The target is the bacterial regulator of nucleoside diphosphate kinase: MSRPQILLTVEDYNRLRALLTSRVAQYVSGSERLAELRTELQRARVVESGEVPADVVTMNSIITFRDLDTDELETYMLVYPGDADISKGRLSVLAPIGTAILGFRVGDEVRWGVPVGWRKLRIETLVYQPERGGTDVLAEADLYQSSI

The starting binder is a nanobody: QVQLVETGGGLVQAGGSLRLSCAASGRTFGINAVAWFRQAPGTEREFVALIVPHDITIYADSVKGRFVISRDNDKNMAYLQMNSLKSEDTAIYYCGAGDLNRPGAPNPTRNPTYWGQGTQVTVSS

Structure prediction before any mutation:
């Protein structure tokens, strides 16, 4: 089943490409997972950081997602493998769930095949997106609503 | 109903330190995100720091490396340790809180569900 085209910033795209050719990629045991990420990068829509929609999961975003089988909510930061530490809420982009949510939007339901069926989750909240942090201007929707 | 009360504001010299506290009371069950904001005269309220489950923290670029957010869930307290203070840090500081597990919850970096009344921080040169 083909997956929707993901959205990536130029910075994330370039850094993920570098990751896929690095020694770090050689230490990840699941070659299927690397192949999946490589395929997604080849077909990704790449945009400037200032143009990424506010509801897109980018690298170093903090996301709350819901497991649709258990109805449990989890909050994690999506990170590069060198920063991963699941006990501190830092989920590697090379972990199954990390690979599955990158570049999708709030409200999207994401699934992938596992040896025994499918797992399904929904992206509930994008708690923090780095591209909108710091000194970034307000979202256009916020500015438009304020002017009315 | 959750009530948030900030304390610890005051006058401090540039280069100094100050620790703000945010006490939560009422029905605090489910509160799992706390943020600090600040507003200087003539400006919009701006995000300062956030702490969420797993004690993941995020800081505005202007305070990163100088400010540290933390919390003590047993005491229903959150803190903002402010070091190396600058005159630009002069503002009213607000804490905000929310529940990330509530469907449709507002983004805690912009509009947390609950707000304190604020505490004044003044940094003199």

The site lies mostly on the target's strands. The binder's CDR2 loop covers a largely hydrophobic patch around I62, Y76, M77 and Y128 and hydrogen-bonds to the backbone of T75, while CDR3 reaches L73, L126 and V127. Positions are numbered sequentially along each chain, without an antibody numbering scheme.

All structures and outcomes here come from computation, and none from experiment. Each mutant is compared with the template, the best design so far.

## Mutant 1

What happens with I to M at position 58, L to N at 100 and P to E at 103? The binder's I58 rests on the target's I62 and Y128, L100 lies against V127, and P103 grazes R66.

The combination is predicted to diminish binding sharply, leaving no reliable pose. Polar asparagine may suit the hydrophobic V127 poorly, but any of the substitutions could be responsible.

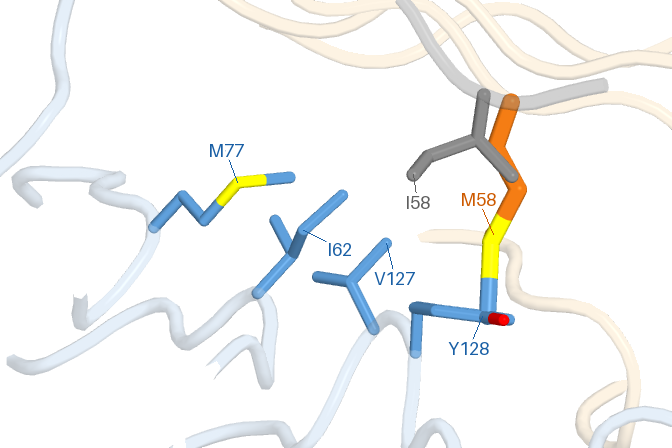
I to M at position 58 near the target's I62 and Y128, with the old side chain gray, the new one orange and target residues blue. The close-ups each come from a single predicted structure, whose polar contacts are dashed; the text goes by what most predictions agree on, which may be fewer bonds.

## Mutant 2

How does the binder fare with I to M at position 56, L to F at 100 and R to K at 110? I56 nestles among the target's I62, Y76, M77 and G89, L100 meets V127, and R110 brushes R132.

Predicted binding falls steeply, and the model cannot place the binder with confidence. Each substitution preserves hydrophobicity or charge, so shape may be the issue, though it is unclear where.

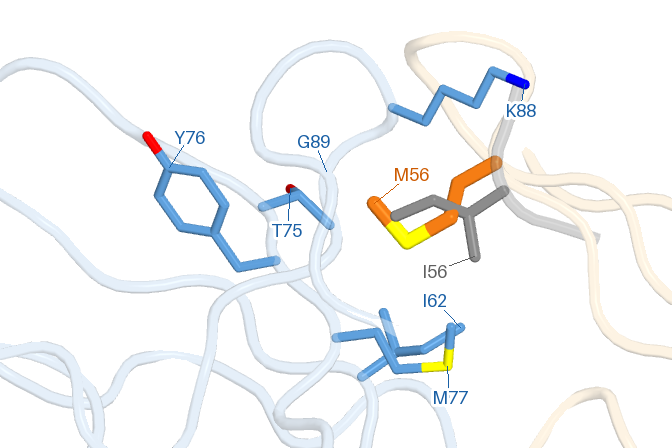
I to M at position 56, among the target's I62, Y76, M77 and G89.

## Mutant 3

What follows from I to Y at position 58, N to M at 107 and R to E at 110? I58 contacts the target's I62 and Y128, N107 hydrogen-bonds to the L126 backbone, and R110 skims R132.

This set is predicted to diminish binding severely, with no dependable pose. Added bulk, the loss of a polar side chain and a reversed charge are all plausible causes.

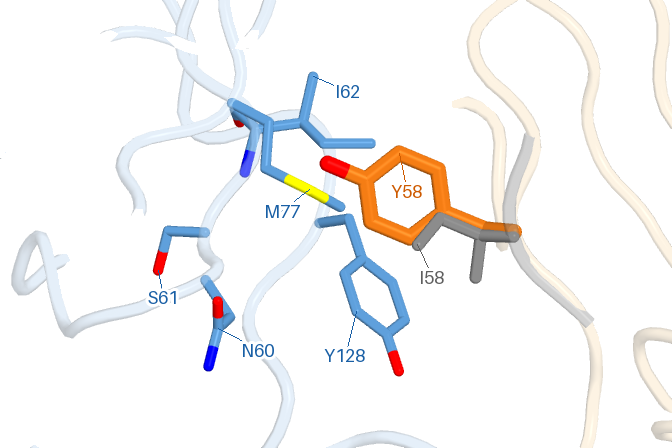
I to Y at position 58, near the target's I62, M77 and Y128.

## Mutant 4

What does N to S at position 101 do alone? The asparagine leans on the target's L73.

Predicted binding stays about level. Serine still reaches L73, suggesting that this contact does not need the amide. The starting design remains the template.

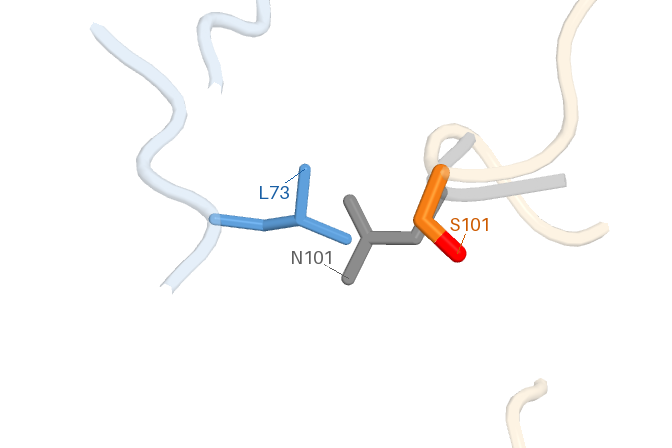
N to S at position 101, beside the target's L73.

## Mutant 5

What about H to R at position 54, N to V at 101 and R to P at 110? H54 hydrogen-bonds to the target's T75 backbone and contacts Y76, K88 and G89. N101 touches L73, and R110 is at the edge of R132.

A large loss of binding is predicted, and no convincing pose emerges. Arginine could be repelled by K88, or proline could distort CDR3, but these effects cannot be separated.

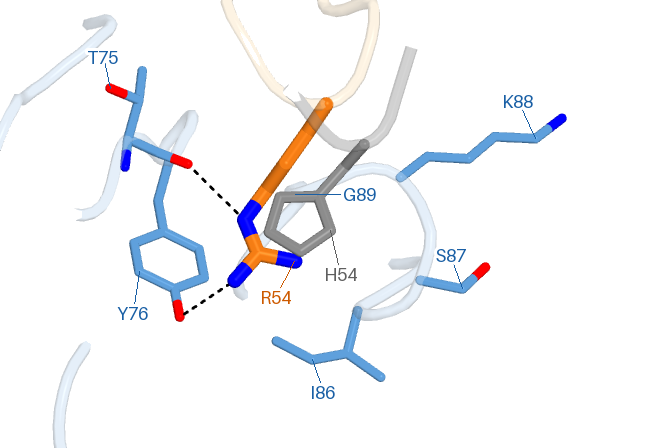
H to R at position 54, near the target's T75, Y76, K88 and G89.

## Mutant 6

How does N to M at position 101 compare? Again the outgoing asparagine lies against the target's L73.

The substitution is predicted to leave binding essentially unchanged. Methionine keeps the L73 contact, as serine does, so this spot seems fairly indifferent to size and polarity.

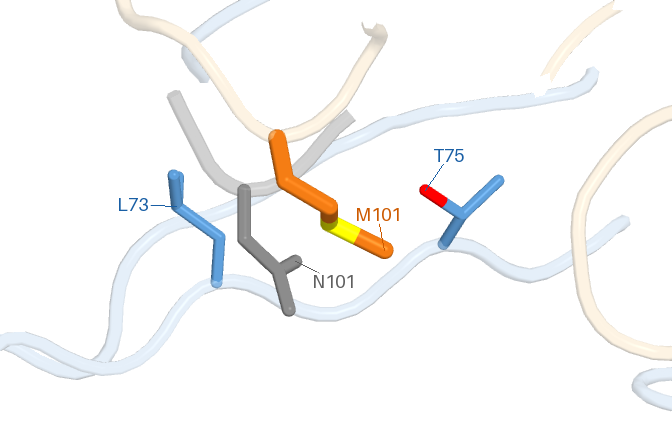
N to M at position 101, near the target's L73 and T75.

## Mutant 7

What is the effect of L to F at position 100 by itself? The leucine sits on the target's V127.

It is predicted to boost binding, and this mutant becomes the template. Phenylalanine spans both T75 and V127, and the binder shifts: its V52 meets I62, N101 hydrogen-bonds to T64, and N107 trades the backbone of L126 for that of V127. The broader ring may help directly or through this repositioning. Evidently it does not explain mutant 2 on its own.

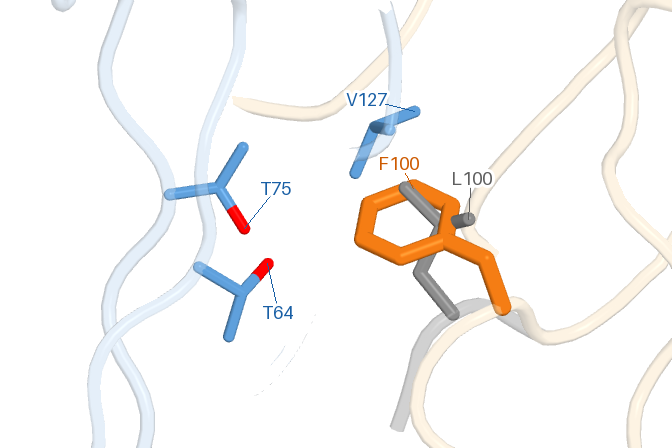
L to F at position 100, near the target's T64, T75 and V127.

## Mutant 8

Where do I to K at position 58, F to Y at 100 and N to S at 107 lead? I58 lies on the target's I62 and Y128, F100 covers T75 and V127, and N107 hydrogen-bonds to the V127 backbone.

Together they are predicted to diminish binding greatly, and the pose becomes uncertain. Lysine's charge or tyrosine's hydroxyl may be costly to bury, and serine may be too short for the backbone bond.

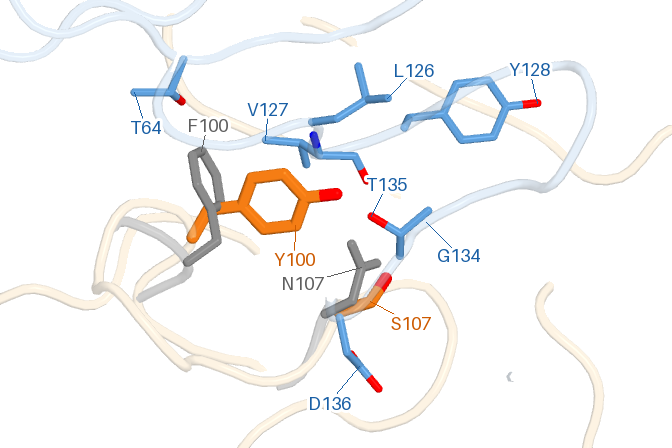
F to Y at position 100 and N to S at 107, near the target's T64, L126, V127 and Y128.

## Mutant 9

What comes of P to A at position 106, P to L at 108 and T to E at 109? P106 has no lasting target contact, P108 presses on the target's V127, and T109 lightly touches V127, Y128 and G134.

Modelled binding drops drastically, with no trustworthy pose. Removing both prolines may loosen CDR3, although the new negative charge could also contribute.

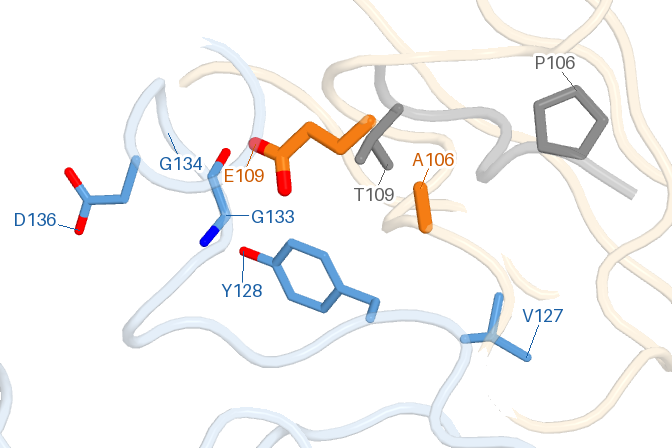
T to E at position 109 and P to A at 106, near the target's V127, Y128, G134 and D136.

## Mutant 10

How do P to N at position 53, D to N at 99 and F to L at 100 play out? P53 only grazes the target's T75, D99 makes no consistent contact, and F100 rests on T75 and V127.

The trio is predicted to boost binding, and all three pass into the template. N53 hydrogen-bonds to the T75 backbone, L100 keeps the ring's partners, and N99 stays clear of the target. In a shifted pose, the binder's D55 forms a salt bridge with R90, while I56 gains R90 and loses Y76. The new polar contacts may explain the gain, but no single substitution can be credited.

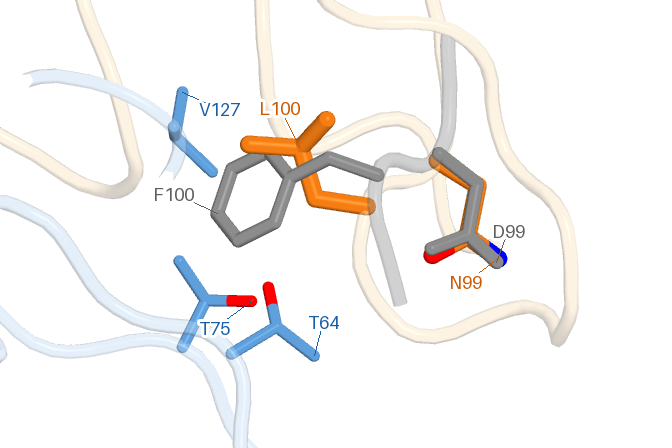
F to L at position 100 and D to N at 99, near the target's T64, T75 and V127.

## Mutant 11

What does I to A at position 58 bring? The isoleucine touches the target's I62 and Y128.

Alanine is predicted to boost binding and joins the template. It keeps only Y128, but the backbone of the binder's Y59 now hydrogen-bonds to that residue, V52 meets T75, and I56 regains Y76. N53 loses its bond to T75. A smaller side chain probably lets CDR2 settle closer to Y128, which would also fit the poor showing of mutants carrying M, Y or K here.

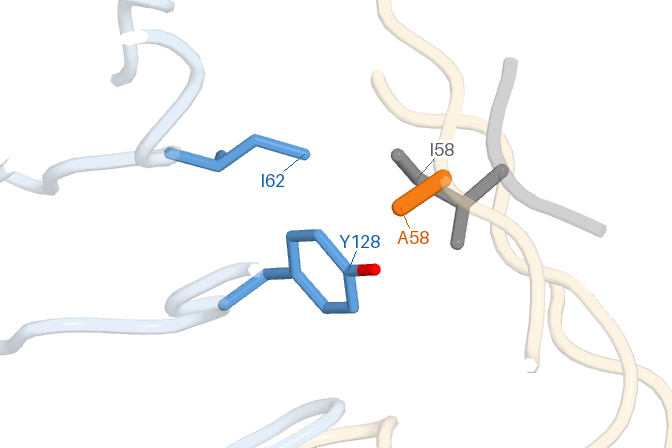
I to A at position 58, beside the target's I62 and Y128.

## Mutant 12

What happens on changing I to L at position 56? The isoleucine fills the space between the target's I62, Y76, M77 and G89.

Little change in binding is predicted, so the template stands. Leucine exchanges I62 for T75 and R90, and the binder's H54 meets K88 while D55 loses its salt bridge there. The gains and losses seem to cancel.

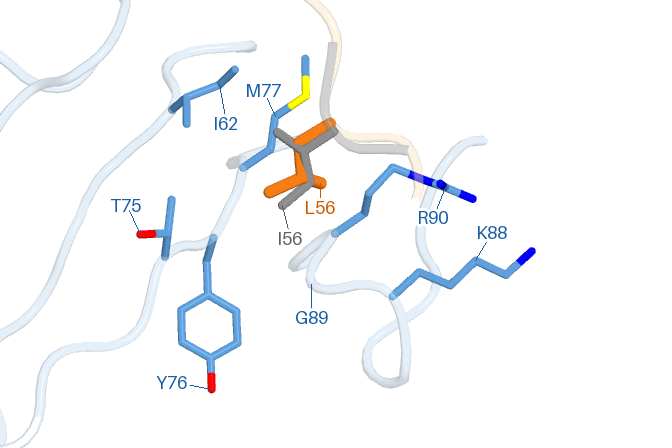
I to L at position 56, among the target's I62, T75, Y76, M77 and R90.

## Mutant 13

How does the template respond to L to F at position 100, P to V at 108 and T to W at 109? L100 and P108 both lie on the target's V127, and T109 skims V127, G134, T135 and D136.

These substitutions are predicted to diminish binding heavily. F100 holds V127, V108 moves to T125, and W109 reaches Y128, R132 and G133. The binder shifts, losing the salt bridge from D55 to R90 and the backbone bond from Y59 to Y128. Bulky tryptophan or the missing proline may displace it, though neither is tested alone.

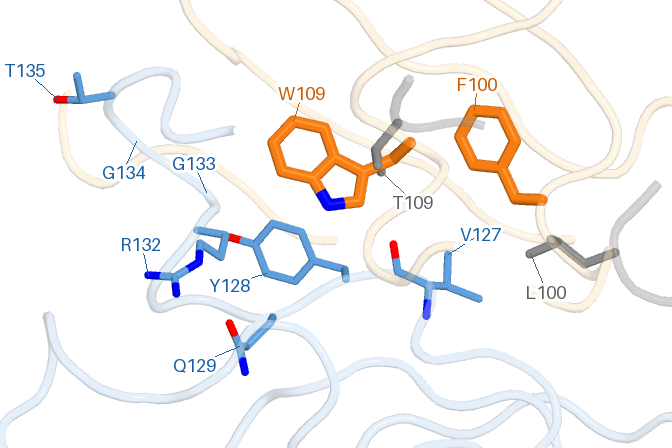
T to W at position 109 and L to F at 100, near the target's V127, Y128, R132 and G133.

## Mutant 14

What is the result of Y to A at position 59? The tyrosine's backbone hydrogen-bonds to the target's Y128.

Predicted binding holds steady, and the template is unchanged. Alanine makes the same backbone bond, so the ring appears dispensable for this contact.

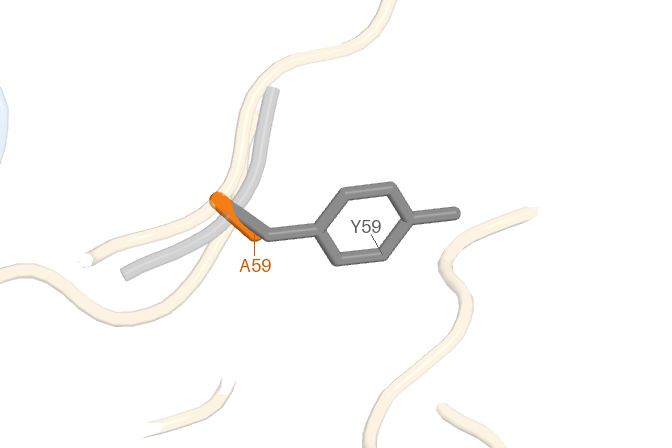
Y to A at position 59, with no target residue close enough to be drawn.

## Mutant 15

What does N to S at position 101 do in the current template? The asparagine now just brushes the target's L73 and E74.

No appreciable change in binding is predicted, and the substitution is not adopted. Serine retains a faint contact with L73, consistent with a peripheral position.

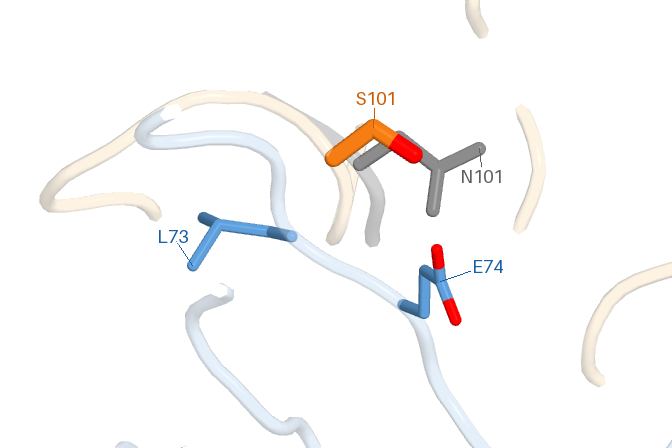
N to S at position 101, near the target's L73 and E74.

## What the target wants

The best design is mutant 11: QVQLVETGGGLVQAGGSLRLSCAASGRTFGINAVAWFRQAPGTEREFVALIVNHDITAYADSVKGRFVISRDNDKNMAYLQMNSLKSEDTAIYYCGAGNLNRPGAPNPTRNPTYWGQGTQVTVSS

It differs from the start by P to N at position 53, I to A at 58 and D to N at 99. It is predicted to bind far better, with a confidently modelled interface.

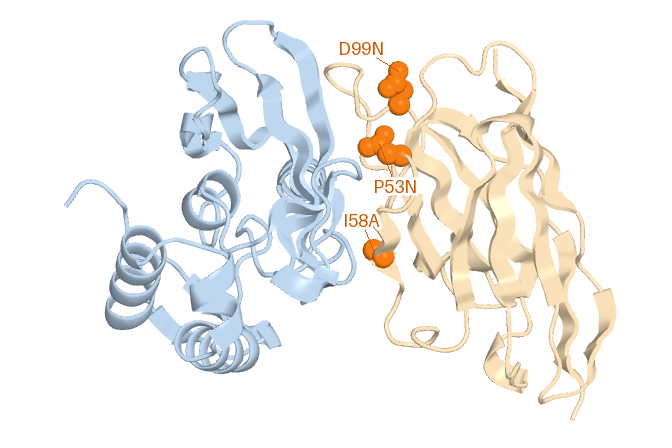
The final complex, with the target pale blue, the binder pale orange and the side chains that differ from the start as orange spheres.

In CDR2, the predictions favor a branched hydrophobic residue, I or L, at position 56 against the target's Y76, M77 and G89. Beside it, acidic D55 pairs with K88 and R90, and V52 rests on T75. A small residue at 58 suits the target's Y128, which also meets the framework's F47 and the backbone of position 59.

In CDR3, the favored arrangement surrounds the target's V127 with L or F at 100, proline at 108 and an asparagine at 107 that bonds to its backbone. The binder's P103 touches L73, and R110 forms a salt bridge with D142. The side chains at 59 and 101 appear to matter little.

The predictions argue against long or bulky residues at 58, polar ones at 100, and replacing H54, N107, P108, T109 or R110. These cautions are tentative, because the unfavorable substitutions all come in combinations.